# Nanobody variants against a dipteran coiled-coil-helix protein

Coiled-coil-helix-coiled-coil-helix domain-containing protein 7, from Diptera, posed a problem of mixed chemistry. Its helices set nonpolar side chains among lysines, glutamates and asparagines, so a binder had to cover oily surface without stranding polar groups away from water.

Target sequence: MPRNPDAEKDNPCLKEQELSYKCLNKNNFNREACEVYFANYKNCKDFWHKIRSDRRSKGIAPYLPPVEEREAIKAEYMKSKPKQ

Starting nanobody: DVQLVESGGGLVQAGGSLRLSCAASGFTLSNTFMYWGRQAPGKGREWVSGISWFENFKAYASSVKGRFTISRDNAKNTLYLQMNNLKPEDTALYYCAKEDYTYSDERELNDKEYWGQGTQVTVSS

Here is the predicted structure of the unmutated complex.
Amino acid sequence: MPRNPDAEKDNPCLKEQELSYKCLNKNNFNREACEVYFANYKNCKDFWHKIRSDRRSKGIAPYLPPVEEREAIKAEYMKSKPKQ
Amino acid sequence: DVQLVESGGGLVQAGGSLRLSCAASGFTLSNTFMYWGRQAPGKGREWVSGISWFENFKAYASSVKGRFTISRDNAKNTLYLQMNNLKPEDTALYYCAKEDYTYSDERELNDKEYWGQGTQVTVSS
């Protein structure tokens, strides 16, 4: 997207945000369907806020991890959540 | 390369239960928004239930809330829909879907939606 080439760098939840907007623009604005997208975006923001806070408290800069590290950090988080 | 395969449909009497499975390949569920939809004959597609990948937040259409439960097993790369107290109105082709956004080589934002072929659920009165 030539609109903002640095968007991913500064927004670790860009994909989740765009999915939320897409749901609002899809068809008849089904609020129930979109609740999952909104929650996913909110939880993404909360997750990265926690990561930034933990790194700040430990003095690990940059506080927001570089783009190339983010998938591994997410994958480790998902691996620790057993499925029922 | 992305493939979604539903199973577990069938014929069941009203009040009965079925458990649907959606086996995913070509991607991992851990970073993907997933949902179930259904389509009755001659009708449009209806969103049924979805699950977030952060914190496993779940939501349901009002017509199925309290009767259906969505879940996923990331180790098996499989999405589930447990359907209880089935009604004739639940008769439909049930499909799982994933939605994702990607950037092109020119960094254009592209949305992409993938659907399985579906599994038929028929609820007799």
């Amino acid at each position: 997207m030539p609109r903002n080439p640095d968007a991913e760098k500064d927004n670790p939840c860009l994909k989740e945000q765009e999915l939320s907007y897409k749901c609002l623009n899809k068809n008849n604005f089904n609020r129930e369907a979109c609740e999952v997208y909104f929650a996913n975006y909110k939880n993404c923001k909360d997750f990265w806020h926690k990561i930034r806070s933990d790194r700040r408290s430990k003095g690990i800069a940059p506080y927001l991890p570089p783009v190339e590290e983010r998938e591994a950090i997410k994958a480790e988080y998902m691996k620790s959540k057993p499925k029922q | 390369d992305v493939q979604l395969v539903e199973s577990g449909g069938g014929l069941v009497q009203a009040g009965g239960s079925l458990r649907l499975s959606c086996a995913a390949s070509g991607f991992t569920l851990s970073n993907t928004f997933m949902y179930w939809g259904r389509q009755a004959p001659g009708k449009g597609r209806e969103w049924v239930s979805g699950i977030s990948w952060f914190e496993n937040f779940k939501a349901y259409a009002s017509s199925v809330k309290g009767r259906f439960t969505i879940s996923r097993d990331n180790a098996k790369n499989t999405l589930y829909l447990q359907m209880n107290n089935l009604k004739p109105e639940d008769t439909a082709l049930y499909y799982c879907a994933k939605e994702d956004y990607t950037y092109s080589d020119e960094r254009e934002l592209n949305d992409k939606e993938y659907w399985g072929q579906g599994t038929q659920v028929t609820v007799s009165s």

All structures and outcomes here were computed rather than measured, and real binding may differ. Numbering is sequential along each chain and follows no antibody scheme.

## Round 1

Changing F to M at position 33, in the binder's CDR1 loop, was predicted to strengthen binding. Methionine kept the ring's contacts with target V36 and Y37 and also reached N40, perhaps because a flexible chain followed the helix better. This variant became the working design.

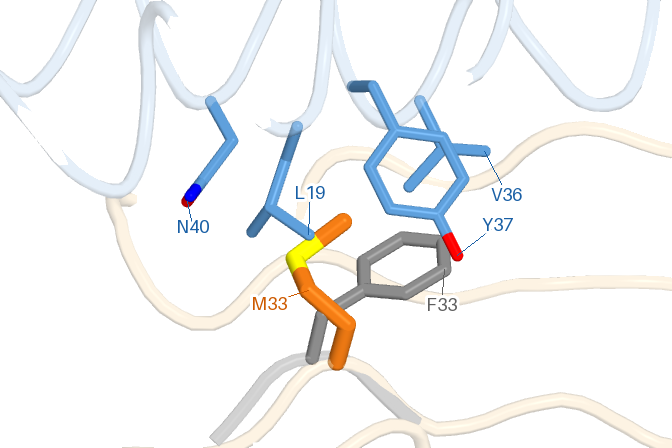
F to M at position 33, with the old side chain gray, the new one orange, and target L19, V36, Y37 and N40 blue. Throughout, dashed lines are the polar contacts of just the one model drawn; some don't hold up in repeat predictions, and the text doesn't count them.

## Round 2

In CDR2, F to S at position 54 was predicted to weaken binding greatly. Phenylalanine had rested against target N40, N43, C44, F47, K74 and M78, its backbone hydrogen-bonded to both asparagines. Serine gave no reliable model of the complex, probably because it could not cover this patch, and F54 stayed.

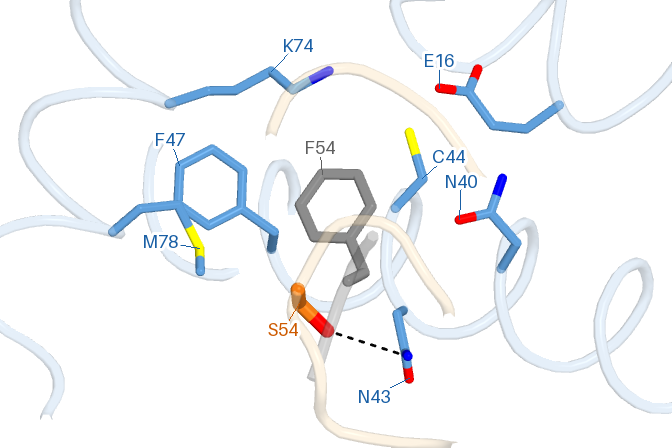
F to S at position 54, with target N40, N43, C44, F47 and M78.

## Round 3

Two CDR3 mutations, Y to F at position 103 and E to D at position 106, left predicted binding about the same. The ring at 103 moved from target R3 to E18, while residue 106, previously free, only grazed target M1 and P2. Neither was kept.

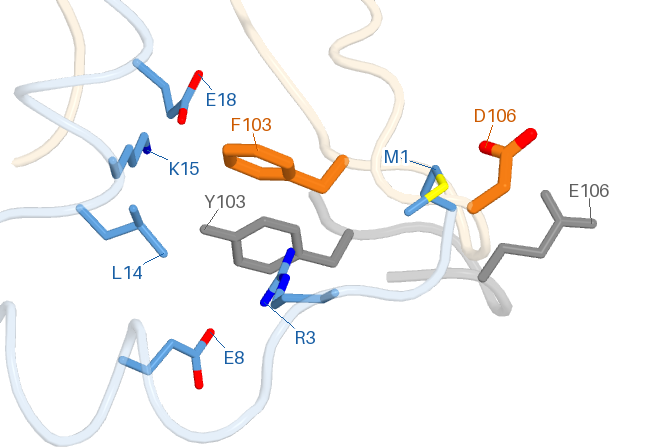
Y to F at position 103 and E to D at position 106, with target M1, R3 and E18.

## Round 4

M to W at position 33 was predicted to weaken binding sharply. Methionine had fitted against target V36, Y37 and N40, whereas the tryptophan variant could not be placed with confidence. A space that accepted phenylalanine and preferred methionine was probably too tight for indole. M33 remained.

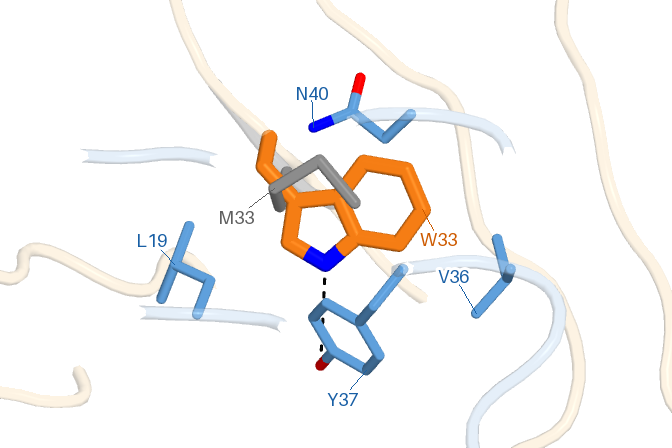
M to W at position 33, with target L19, V36, Y37 and N40.

## Round 5

Predicted binding hardly changed with W to T at position 53, in CDR2. Threonine gave up packing against target E16 and L19 but added hydrogen bonds to N40 and N43, while binder F54 lost its backbone bonds to those asparagines. Gains and losses may have cancelled, and tryptophan was retained.

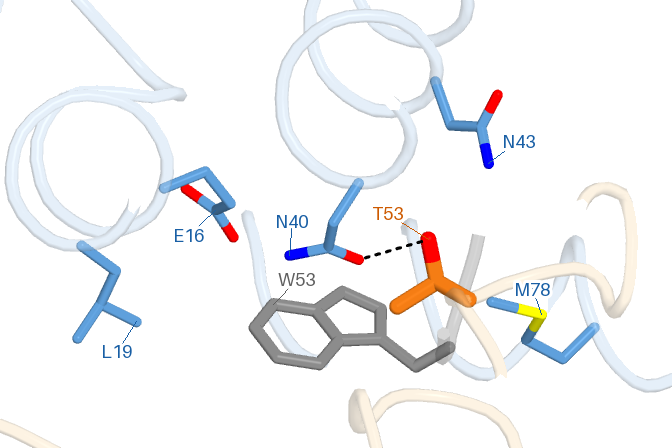
W to T at position 53, with target E16, L19, N40 and N43.

## Round 6

E to S at position 108, in CDR3, was predicted to be neutral. Neither side chain held a steady contact with the target. Elsewhere, binder E113 gained a salt bridge to target K26, and binder F54 lost its packing against target N40. The mutation was set aside.

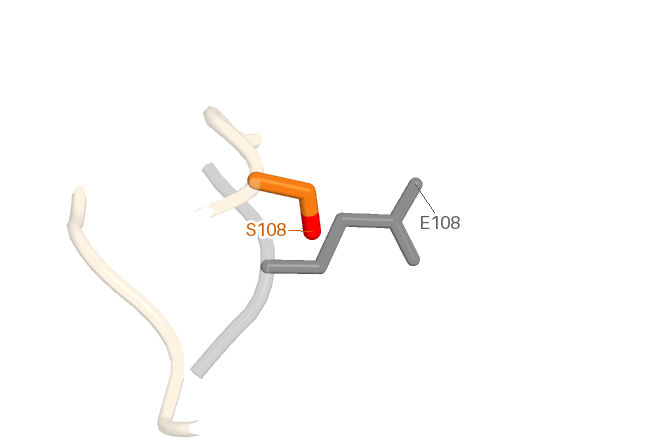
E to S at position 108, with the old binder laid onto the new pose and no target residue close enough to draw.

## Round 7

N to G at position 56, in CDR2, was predicted to strengthen binding. Asparagine had made no lasting contact, and glycine only brushed the target's terminal Q84. However, binder E55, K58 and R72 all gained hydrogen bonds to Q84, although binder F54 let go of target M78 and binder S62 of target E32. Glycine may have given the target's tail room to settle, and it joined the working design.

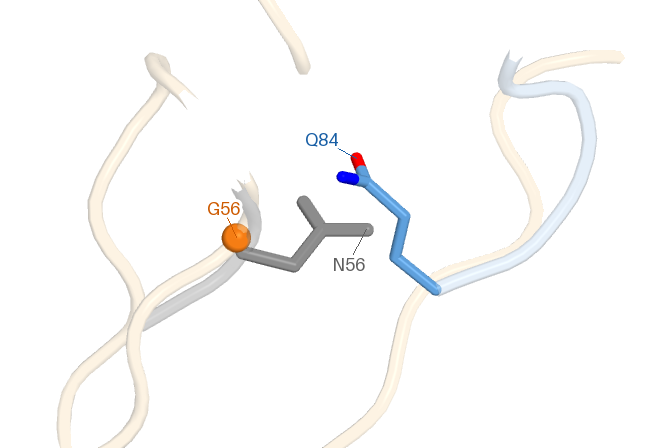
N to G at position 56, with target Q84.

## Round 8

Together, E to M at position 55 in CDR2 and E to M at position 99 in CDR3 were predicted to weaken binding. Residue 55 still lay against target N43 but lost its salt bridge to K81 and hydrogen bonds to Y77 and Q84. Residue 99 lost its hydrogen bond to target Y37, and binder K58 and R72 lost bonds to the backbone of target Q84. Lost polar pairing was a plausible cause, though neither mutation was isolated. Both were dropped.

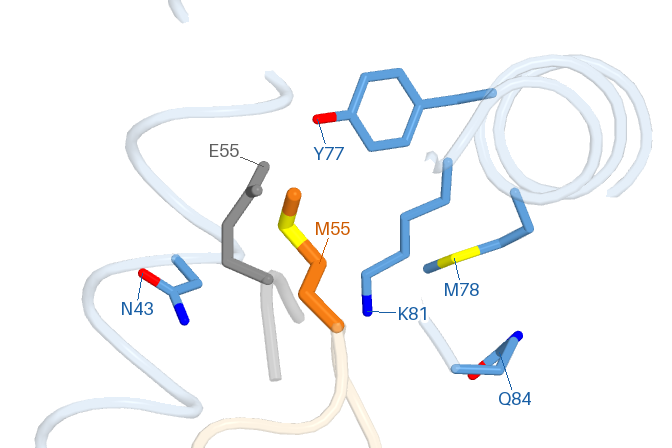
E to M at position 55, with target N43, Y77, K81 and Q84.

## Round 9

A charge reversal, E to K at position 99, made little difference to predicted binding. The hydrogen bond to target Y37 disappeared, and the new lysine sat near the like charge of target K26. These contacts did not explain the tolerance. Glutamate stayed.

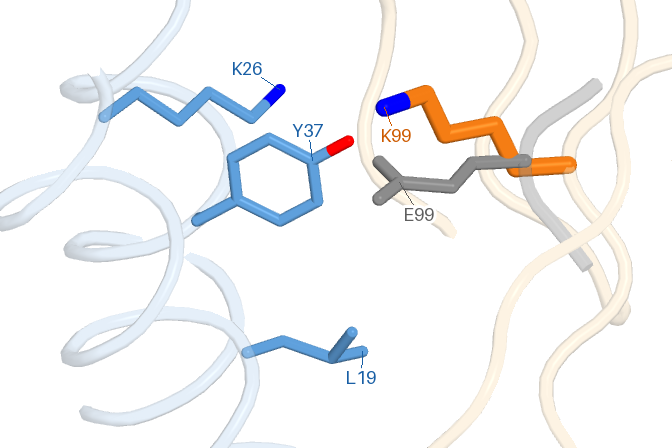
E to K at position 99, with target L19, K26 and Y37.

## Round 10

With Y to L at position 101 and R to S at position 107, both in CDR3, predicted binding held level. Leucine preserved packing against target K15 and L19 and added E18, while serine, like arginine, only skimmed the target's N-terminus. Binder Y103 lost its hold on target E18, and binder D111 its salt bridge to target K22, at no evident net cost. The pair was not adopted.

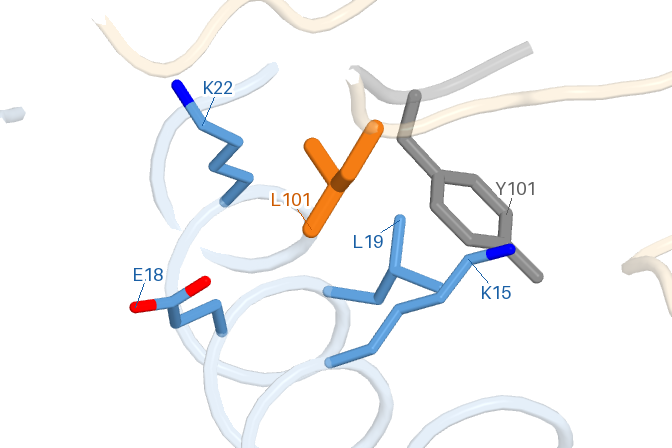
Y to L at position 101, with target K15, E18, L19 and K22.

## Round 11

Combining K to T at position 58, in CDR2, with R to D at position 107 was predicted to weaken binding. Threonine lost the lysine's hydrogen bond to the backbone of target Q84, while residue 107 remained marginal near target P2 and R3. New salt bridges elsewhere, to target K15 and K26, did not compensate. The lost bond may have mattered, but so may the added negative charge. Both mutations were rejected.

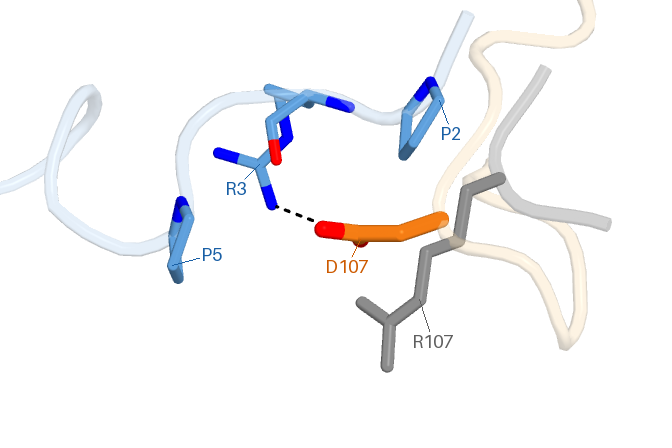
R to D at position 107, with target P2, R3 and P5.

## Round 12

G to Y at position 56, paired with E to I at position 99, was predicted to weaken binding. Tyrosine lay against target M78, K81 and Q84, but binder E55 and R72 lost hydrogen bonds to Q84. Isoleucine could not hydrogen-bond to target Y37. Since lysine had been tolerated at 99, crowding of the tail by tyrosine seemed the likelier cause, though unproven. The working design stood.

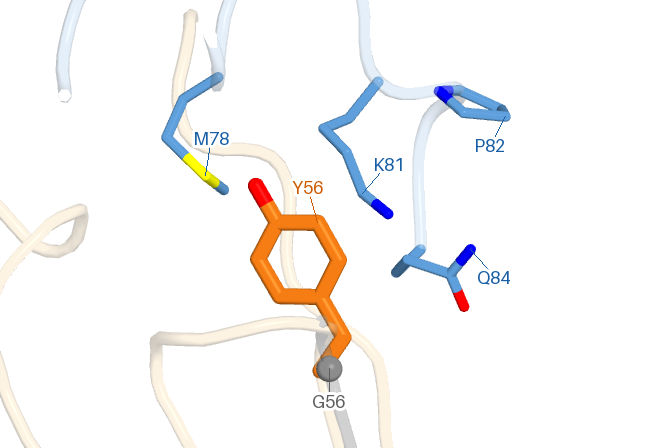
G to Y at position 56, with target M78, K81, P82 and Q84.

## Round 13

Changing W to V at position 53 was predicted to strengthen binding. Valine released target E16 and L19 but kept its packing and backbone hydrogen bond with N40. Binder S30 and N31 now reached target M78 and K74, respectively, and the backbone bond of binder F54 switched from target N40 to Q84. Similarly sized threonine had been neutral in an earlier background, so this resettling seemed a better explanation than size alone. Valine was carried forward.

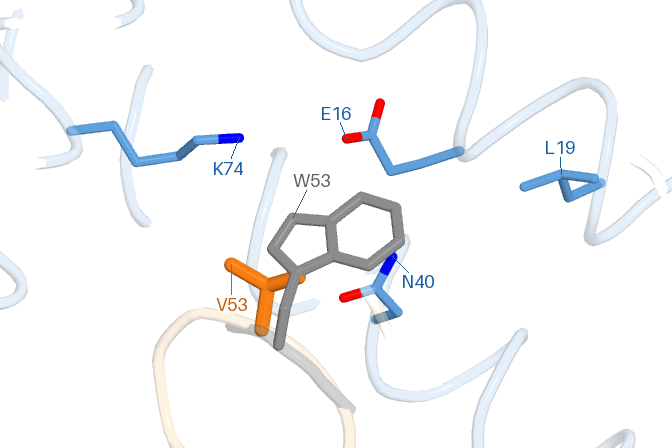
W to V at position 53, with target E16, L19, N40 and K74.

## Round 14

No clear change in binding was predicted for Y to F at position 101 with D to W at position 105, in CDR3. The ring at 101 stayed on target K15 and L19 and traded K22 for E18. Residue 105 found no steady partner in either form. Neither mutation was retained.

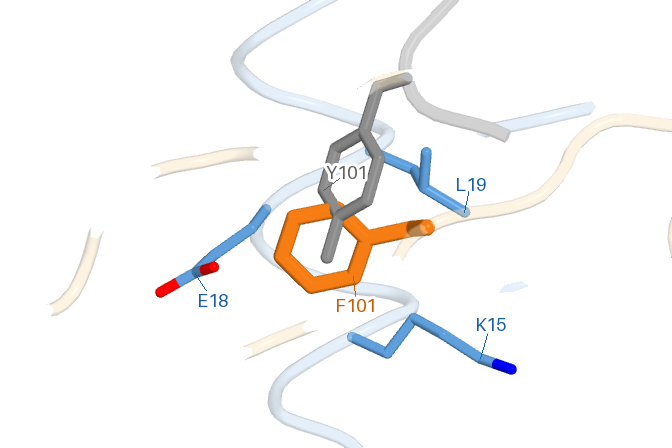
Y to F at position 101, with target K15, E18 and L19 and the old binder laid onto the new pose.

## Round 15

Y to W at position 101 left predicted binding essentially unchanged. Tryptophan lost target K15 but still covered K22 and L19. Every side chain tried here reached target L19, which may explain the tolerance. Tyrosine remained.

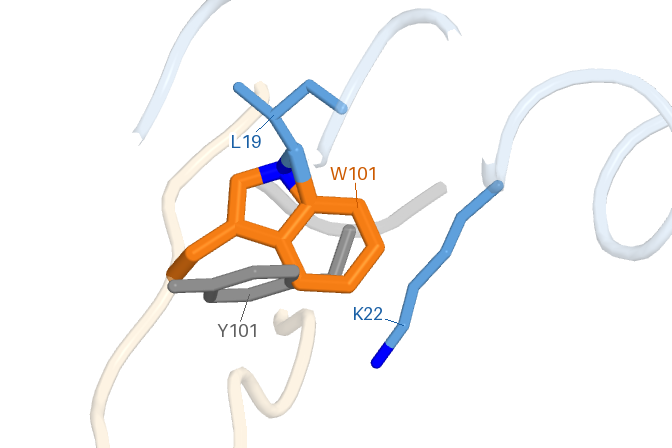
Y to W at position 101, with target L19 and K22 and the old binder laid onto the new pose.

## Round 16

F to K at position 54 was predicted to weaken binding severely. The ring had nestled against target N43, C44, F47 and K74, and with lysine no dependable bound arrangement emerged. A positive charge was probably ill suited to a partly nonpolar patch bordered by another lysine. The mutation was discarded.

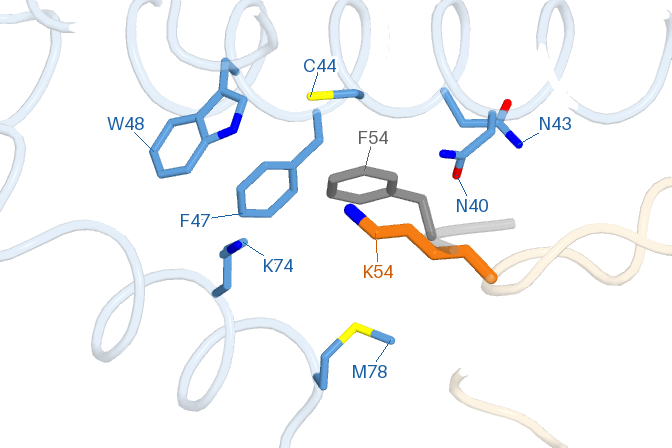
F to K at position 54, with target N43, C44, F47 and K74.

## Round 17

For F to G at position 54, the prediction was much weaker binding. Glycine had no side chain to replace the ring against target N43, C44, F47 and K74, and the binder's placement became uncertain. As with serine, missing nonpolar bulk was the likely cause. F54 was kept.

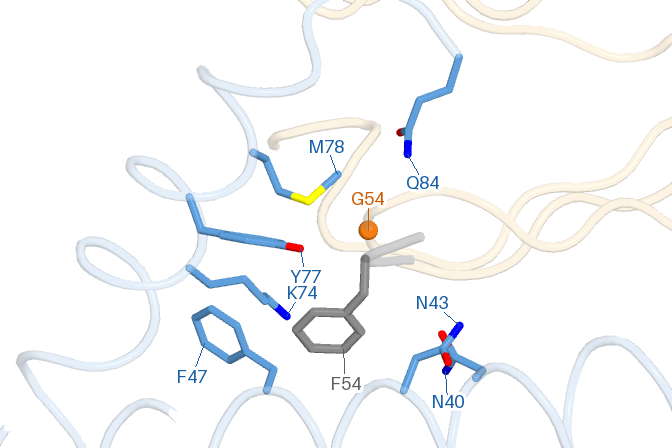
F to G at position 54, with target N40, N43, F47 and K74 and the variant laid onto the earlier design's pose.

## Round 18

V to Y at position 53 and T to S at position 102, in CDR3, were together predicted to strengthen binding. Tyrosine kept valine's contacts with target N40, lay against E16 and added hydrogen bonds to both. Binder F54 gained target E16 and moved its backbone bond from Q84 back to N40. Binder N31 bonded to target K15, and both N31 and F54 left target K74. Residue 102 made no steady contact before or after, so tyrosine was the more plausible contributor, although it was not tested alone. Both mutations were kept.

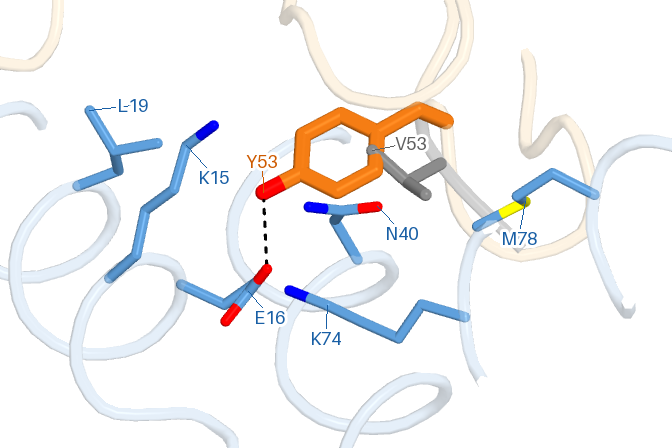
V to Y at position 53, with target K15, E16, L19 and N40.

## The final design and what the predictions favored

The best design came from round 18: DVQLVESGGGLVQAGGSLRLSCAASGFTLSNTMMYWGRQAPGKGREWVSGISYFEGFKAYASSVKGRFTISRDNAKNTLYLQMNNLKPEDTALYYCAKEDYSYSDERELNDKEYWGQGTQVTVSS

It differed from the start by M33, Y53, G56 and S102, and was predicted to bind far more strongly, with a confidently modelled interface.

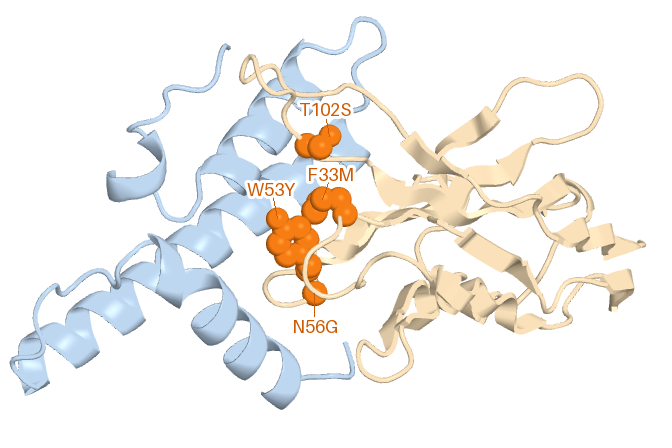
The final complex, with the target pale blue, the binder pale orange and side chains that differ from the start as orange spheres.

The predictions favored an interface carried by CDR1 and CDR2 around target N40. Binder position 54 needed its phenylalanine against target C44 and F47, and position 33 did best with flexible methionine over target V36 and Y37. Position 53 accepted varied side chains, with a tyrosine bonded to target E16 and N40 in the best design. Glycine at 56 appeared to leave room for the target's tail. Paired mutations suggested, less firmly, keeping binder E55 opposite target Y77 and K81, along with binder K58.

The CDR3 positions tested were mostly permissive, with leucine or an aromatic ring serving at 101. The predictions argued most strongly against a small or positively charged residue at 54 and tryptophan at 33, and more tentatively against bulk at 56.